The target is a bacterial DUF1232 domain-containing protein.

Target sequence: MFMIFGFKRRKHPLPKFPPAIAPMFRQLCEALPEENIDEYKKEVEAALAAVREEAANNDRINLPLAEKLAERCMHLLSIYPELSEDKRALAIGAIRYFVVEEDPMSESKFAAGFDDDVKVMNHVLEELGLEDQYIELY

Starting nanobody, numbered sequentially along the chain: EVQLVESGGGLVQPGGSLRLSCVGSGRTIGNYPVGWYRQAPGQEPEFLARISFGGRTKYADSVKGRFTISRDLAKSTVYLQMDYLKPEDTAVYYCNAWQLKLGVNAWGQGTQVTVSS

Folding the sequences together gives this model.
Amino acid sequence: MFMIFGFKRRKHPLPKFPPAIAPMFRQLCEALPEENIDEYKKEVEAALAAVREEAANNDRINLPLAEKLAERCMHLLSIYPELSEDKRALAIGAIRYFVVEEDPMSESKFAAGFDDDVKVMNHVLEELGLEDQYIELY
Amino acid sequence: EVQLVESGGGLVQPGGSLRLSCVGSGRTIGNYPVGWYRQAPGQEPEFLARISFGGRTKYADSVKGRFTISRDLAKSTVYLQMDYLKPEDTAVYYCNAWQLKLGVNAWGQGTQVTVSS
Repeated sequence: MFMIFGFKRRKHPLPKFPPAIAPMFRQLCEALPEENIDEYKKEVEAALAAVREEAANNDRINLPLAEKLAERCMHLLSIYPELSEDKRALAIGAIRYFVVEEDPMSESKFAAGFDDDVKVMNHVLEELGLEDQYIELY
Repeated sequence: EVQLVESGGGLVQPGGSLRLSCVGSGRTIGNYPVGWYRQAPGQEPEFLARISFGGRTKYADSVKGRFTISRDLAKSTVYLQMDYLKPEDTAVYYCNAWQLKLGVNAWGQGTQVTVSS
């Protein structure tokens, strides 16, 4: 029995949500007023533009994965007005994780690449009931 | 690769003002967060202010209300306006552009600010 009252089993195997990033992700979660989301659209677009610029000169950068993450960020922003407050906080958490605002002198460390971003995004998609939009790492 | 050069430092009296500039080249500076830090001799670097991809700003409590970060994307320049300067603001000031997931962490060489009568 995989669906119990109020409890939902994952439909797809997902990479484990890393315990090391869970506290940082929770700190990024914040329900923002609807009028603030246009700034995040610009932030996502700029973050993706940075990836494109670096990928032009560095084949190790996984541009297709970053593009999928950016598309999911934009989708979360497009449905944001319809989300409850707790779901808004999760969406902002995933988007903030993607755009990376932490300064380099912070004790918080982001891993190079986008694998952790996918784990965070898929976790948020599951919590929002959007499992059909999971990003596959493979 | 991003290259950053700070300028605008100098000697100023307490209560005075300076505007620092951080000119970027080699990359579109507006696609990266840019921040200002300072380091006095024998101390750890101190975060002062940052401006995000989309232009959102954040300030350290120690400088909030006195320092203002801004940018001019057409000139590929980020500014730090420093008002009501105090002797404890004496330090080397650095700008930094980063994107840690891409391995970008670029620092300027620094500009000296000295606040003394």

All structures and effects on binding described here come from computation, not from experiment.

## Variant 1: R27A+N105I

In the binder's CDR1, Arg27 lies against the target's Glu53 and Glu54, forming a salt bridge with the latter. In CDR3, Asn105 rests on target Pro104. With R27A+N105I, the binder likely ranks far below the starting design, which remains the baseline. No reliable bound structure emerges. Losing a charge pair on this acidic surface is a plausible cause, but the two changes cannot be separated.

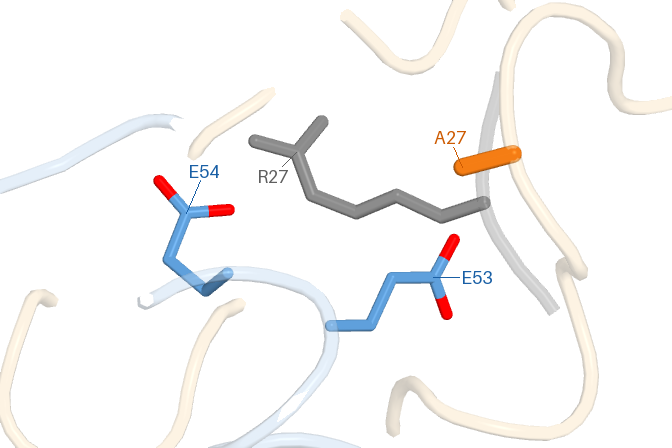
R27A beside target Glu53 and Glu54, with the old side chain gray, the new one orange and target residues blue. The close-ups each come from a single predicted structure, whose polar contacts are dashed; the description keeps to bonds found in a majority of the models.

## Variant 2: G54K

Gly54, in the binder's CDR2, hydrogen-bonds through its backbone to target Glu43. G54K sends predicted binding sharply down, and the model cannot place the binder with confidence. A long, positive side chain may fit poorly so close to the target helix and its Lys42.

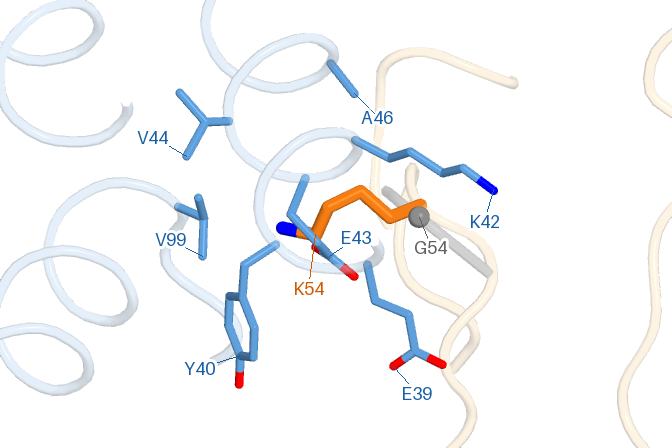
G54K laid onto the earlier pose, near target Lys42, Glu43 and Ala46.

## Variant 3: N31D+Y32R

In CDR1, binder Asn31 touches target Ala49 and Ala50, while Tyr32 rests on Ala50 and hydrogen-bonds to Glu54. For N31D+Y32R, predicted binding is much lower, with no dependable pose. The aspartate may be repelled by nearby glutamates, or the arginine may replace the ring poorly over Ala50.

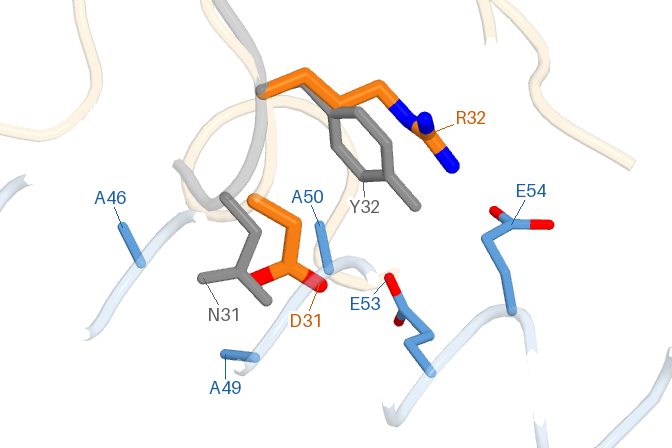
N31D+Y32R laid onto the earlier pose, near target Ala49, Ala50, Glu53 and Glu54.

## Variant 4: L100R

Leu100, in the binder's CDR3, contacts only target Pro104. Predicted binding goes up with L100R, which becomes the baseline. The arginine forms salt bridges with the target's Glu102 and Asp117, hydrogen-bonds to the side chain and backbone of Tyr97, and lies against Tyr97 and Phe110. Its length and charge probably explain the gain, since it reaches acidic partners that leucine cannot use.

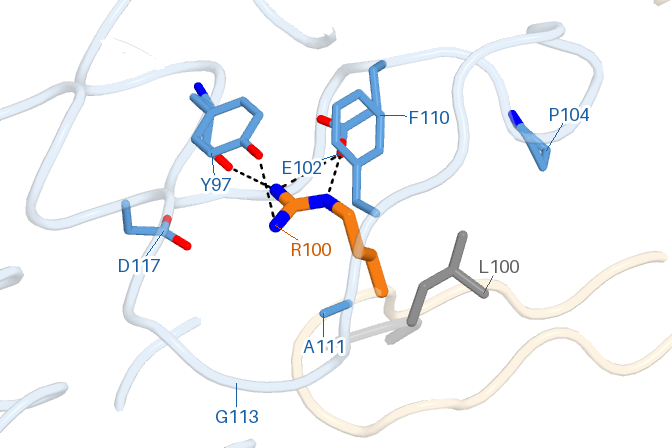
L100R among target Tyr97, Glu102, Phe110 and Asp117.

## Variant 5: K101R+G103I

Binder Lys101, in CDR3, pairs with target Asp117, hydrogen-bonds to the backbones of Tyr97 and Gly113, and touches Phe98, Val100 and Phe114. Gly103, in the same loop, only grazes target Ala112. K101R+G103I is likely a major setback, and its binding mode is uncertain. The charge is preserved, so added bulk at either position or lost glycine flexibility may be responsible.

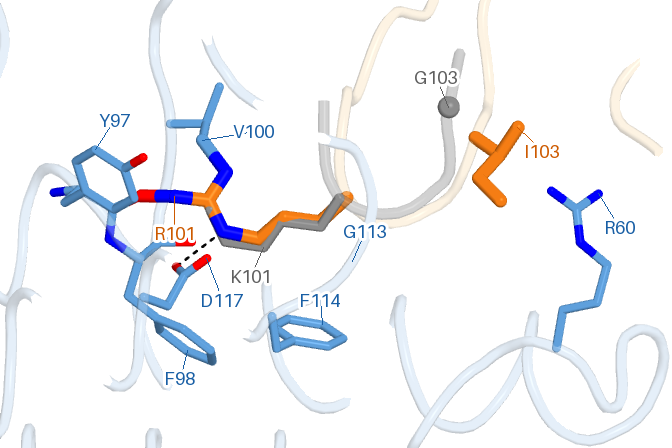
K101R+G103I near target Tyr97, Gly113, Phe114 and Asp117.

## Variant 6: G103A

Here binder Gly103, with its faint contact to target Ala112, changes alone. With G103A, the binder likely ranks below the baseline. Alanine makes the same marginal contact, but binder Arg100 loses its packing and side-chain hydrogen bond with target Tyr97. Binder Arg50 also loses a hydrogen bond to the backbone of target Val100. Glycine may allow a loop shape that seats Arg100 well.

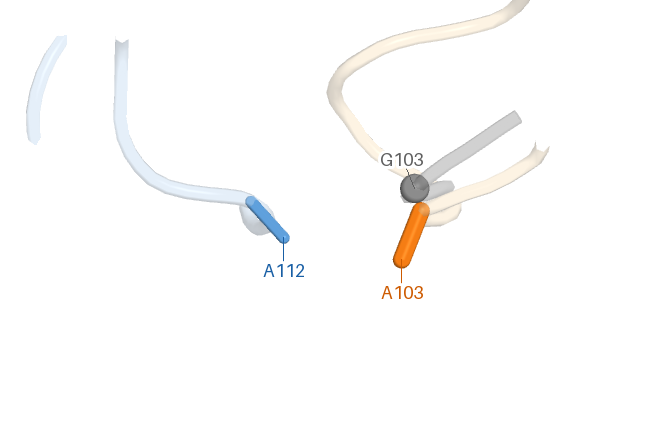
G103A beside target Ala112.

## Variant 7: N31K+G103P

In the baseline, binder Asn31 touches target Ala50 and hydrogen-bonds to Glu53, while Gly103 skims Ala112. N31K+G103P brings a large drop in predicted binding. Lys31 forms salt bridges with target Glu53 and Glu54, and Pro103 meets Glu54, but binder Arg27 switches its salt bridge from Glu54 to Glu53. The lysine may compete with Arg27, or proline may distort CDR3, in keeping with the cost of alanine there. New salt bridges alone evidently guarantee no gain.

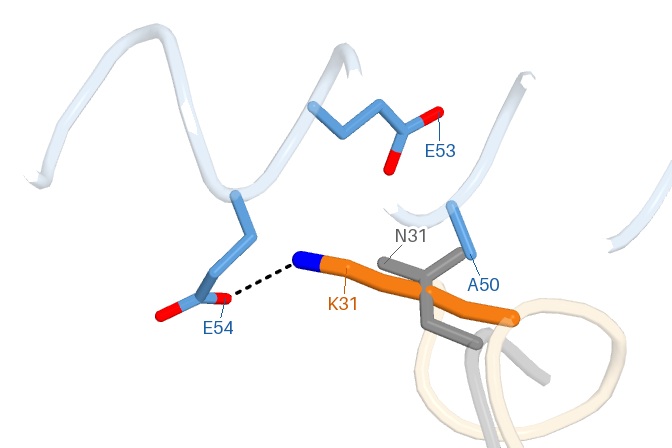
N31K near target Ala50, Glu53 and Glu54.

## Variant 8: R56K

Arg56, in the binder's CDR2, lies against target Glu39, Tyr40 and Glu43 and forms salt bridges with Glu39 and Glu101. For R56K, predicted binding is far lower, and no trustworthy complex is found. Lysine keeps the charge, so arginine's longer reach and broad guanidinium group probably matter for engaging several carboxylates at once.

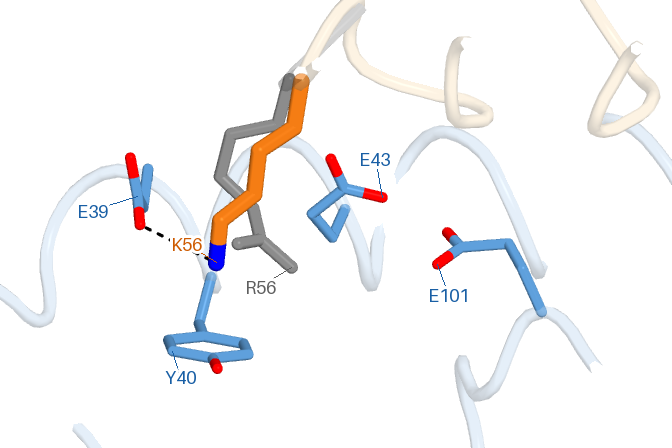
R56K among target Glu39, Tyr40, Glu43 and Glu101.

## Variant 9: R50T+F53I

In CDR2, binder Arg50 hydrogen-bonds to the backbone of target Val100, and Phe53 covers Ala46, Ala47, Ala50, Val99 and Val100. Predicted binding goes down with R50T+F53I. Thr50 makes no lasting contact, Ile53 reaches only target Ala46 and Ala47, and binder Arg100 loosens its hold on target Tyr97. Poorer coverage of the hydrophobic patch is a reasonable explanation, though either change could contribute.

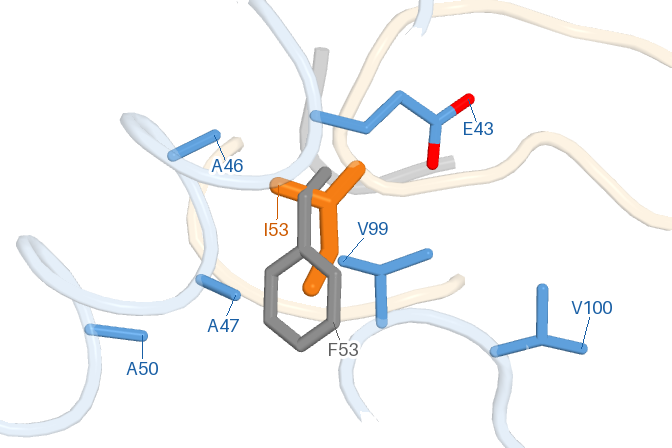
F53I over target Ala46, Ala47, Ala50, Val99 and Val100.

## Variant 10: N96D

Asn96, at the base of the binder's CDR3, only brushes target Pro104. N96D is likely a severe setback, leaving no convincing pose. So slight a contact does not explain this, although a negative charge may be unwelcome near the target's Glu102 and Asp103.

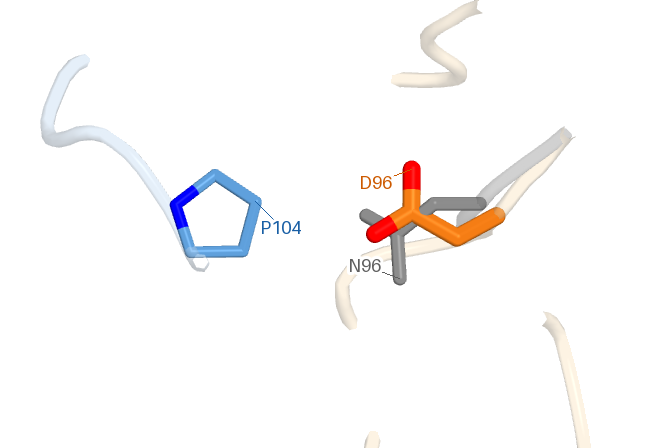
N96D laid onto the earlier pose, beside target Pro104.

## Variant 11: G54A

Binder Gly54 again offers only its backbone hydrogen bond to target Glu43. With G54A, the binder likely ranks above the baseline, and the change is kept. The hydrogen bond survives, and alanine adds packing against target Lys42 and Glu43. Taken with the lysine result, this suggests a site that suits a small, neutral side chain.

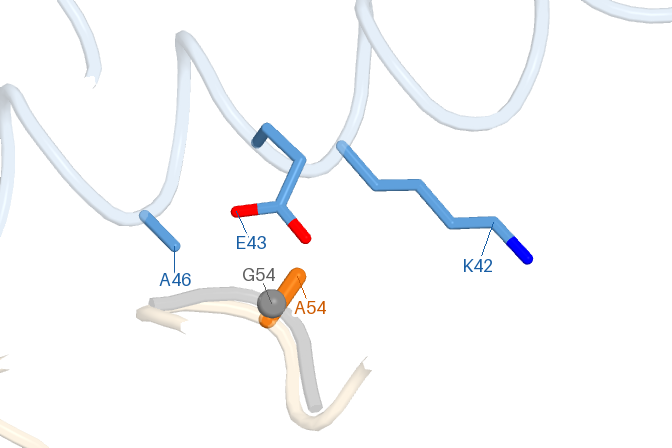
G54A beside target Lys42, Glu43 and Ala46.

## Variant 12: L102K

Leu102, in the binder's CDR3, rests against target Glu54 and Ile61. L102K lowers predicted binding. The lysine gains a salt bridge with Glu54 but leaves Ile61, and binder Tyr32 loses its hydrogen bond to Glu54. The charge pair apparently does not repay the lost hydrophobic contact and displaced hydrogen bond.

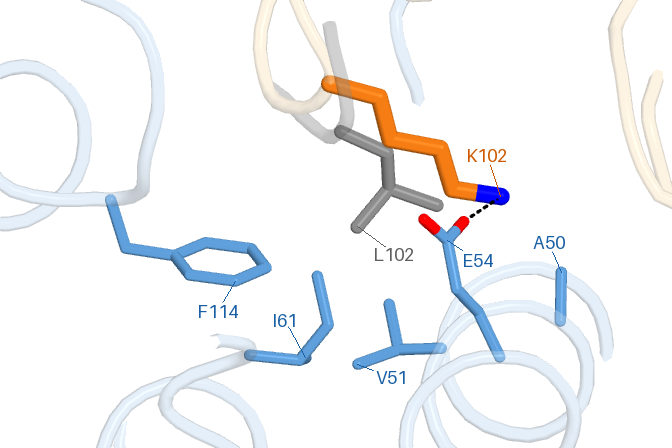
L102K near target Val51, Glu54 and Ile61.

## Variant 13: W98F

Binder Trp98, in CDR3, lies along the target loop at Val100, Glu102, Asp103 and Pro104. For W98F, predicted binding is about steady, so the baseline keeps tryptophan. Phenylalanine retains all these contacts except Asp103, and binder Asn96 now packs against target Pro104. A smaller aromatic ring seems sufficient here.

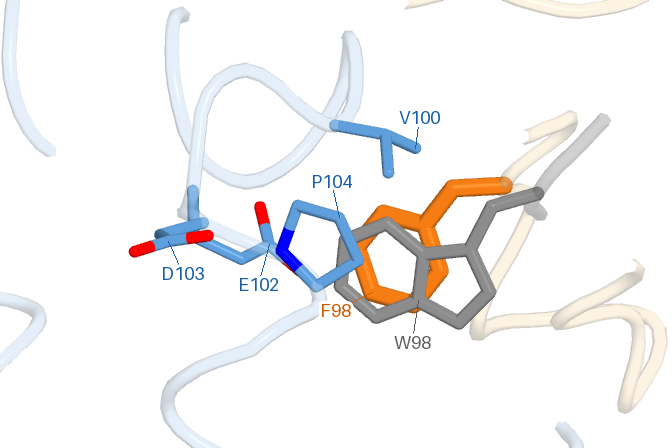
W98F along target Val100, Glu102, Asp103 and Pro104.

## Variant 14: P33V

Pro33, in the binder's CDR1, has no consistent contact with the target. Predicted binding goes up with P33V, and it joins the baseline. Valine reaches target Val100, and hydrogen bonds rearrange around it. Binder Arg56 gains one to target Tyr40, Trp98 gains one to the Glu102 backbone, and Lys101 shifts from the backbone of Tyr97 to that of Phe98. Binder Tyr32 and Arg50 each lose one. The benefit may come from the added hydrophobic contact or from lifting proline's backbone constraint.

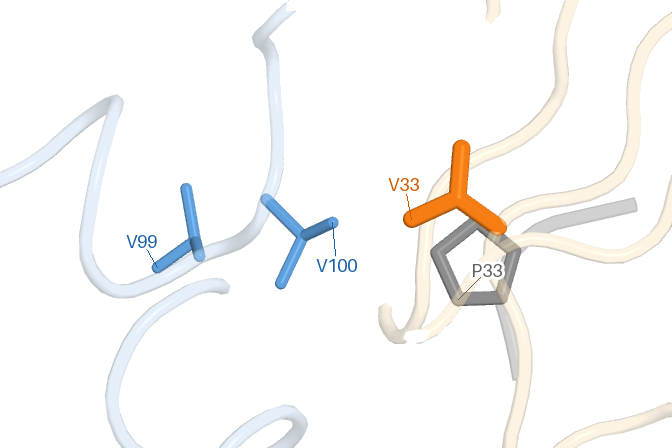
P33V near target Val99 and Val100.

## Variant 15: Q99G

Gln99, in the binder's CDR3, makes only glancing contact with target Val51 and Val100. Q99G is likely a large setback. Glycine makes no stable contact, but so small a loss hardly accounts for the result. A side chain here may help hold the loop in shape.

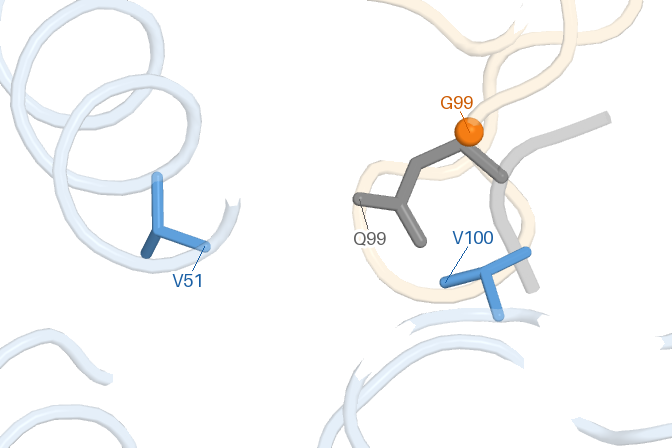
Q99G near target Val51 and Val100.

## Variant 16: F53Y

Binder Phe53 sits on the patch formed by target Ala46, Ala47, Ala50, Val99 and Val100. With F53Y, the binder likely ranks below the baseline. Tyrosine covers the same residues, while binder Arg56 loses its hydrogen bond to target Tyr40. The added hydroxyl may be costly to bury against a nonpolar surface.

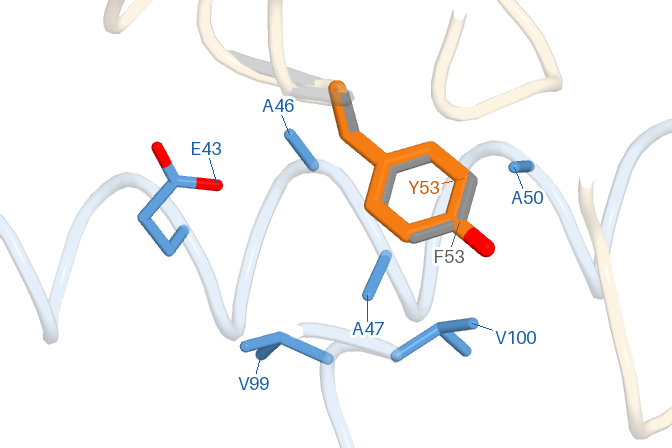
F53Y over target Ala46, Ala47, Ala50, Val99 and Val100.

## Variant 17: Q99N+K101S

Binder Gln99 grazes target Val51 and Val100. Binder Lys101 now touches target Phe98 and Phe114 and hydrogen-bonds to the backbones of Phe98 and Gly113, without its earlier salt bridge. Q99N+K101S raises predicted binding, and both changes are kept. Asn99 lightly touches target Ala50 and Val100. Ser101 preserves the Gly113 backbone bond and the Phe114 contact, and binder Leu102 gains contact with target Val51. Shorter side chains may let the loop settle more closely, though neither change can be credited alone.

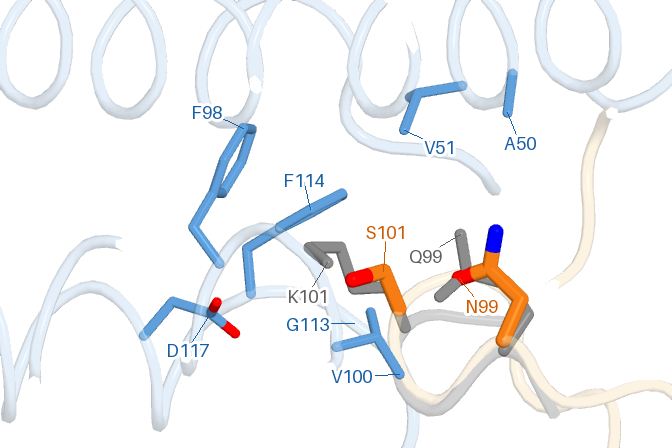
Q99N+K101S near target Ala50, Val100, Gly113 and Phe114.

## The final design

The best design carries P33V+G54A+Q99N+L100R+K101S. It is predicted to bind far better than the starting nanobody, with a confidently modelled interface.

Final sequence: EVQLVESGGGLVQPGGSLRLSCVGSGRTIGNYVVGWYRQAPGQEPEFLARISFAGRTKYADSVKGRFTISRDLAKSTVYLQMDYLKPEDTAVYYCNAWNRSLGVNAWGQGTQVTVSS

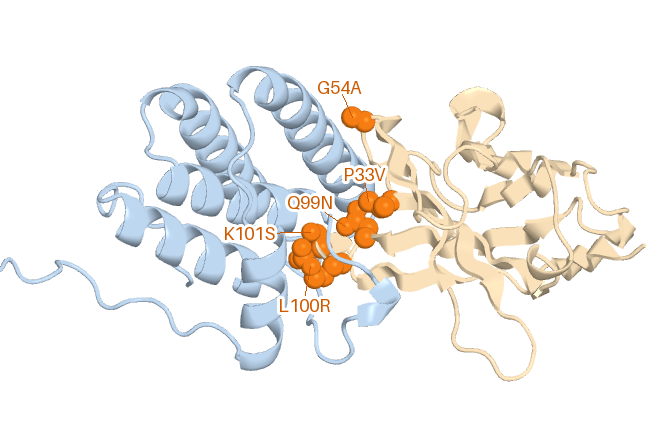
The final complex, with the target pale blue, the binder pale orange and the changed side chains as orange spheres.

## What the target wants

The predictions favor arginines that reach the target's acidic clusters. Binder Arg100 engages Glu102 and Asp117, while Arg56 engages Glu39, Glu43 and Glu101 and is poorly replaced by lysine. Binder Arg27 pairs with target Glu54, though its role is not tested alone.

Alongside these charges, the predictions favor nonpolar packing by the binder: phenylalanine at 53 over the alanine and valine patch, leucine at 102 against target Val51 and Glu54, and an aromatic ring at 98 along the loop containing target Pro104. Framework Tyr37, Pro45 and Trp107 add contacts with target Met105.

Elsewhere, small side chains suit the binder: valine at 33, alanine at 54, glycine at 103, and asparagine at 99 together with serine at 101, whose backbone bonds to target Gly113. The predictions argue against lysine at 54 or 102, aspartate at 96, a hydroxyl on the ring at 53, and glycine at 99. Even on this acidic target, positive charge appears to help only where it fits without displacing useful contacts.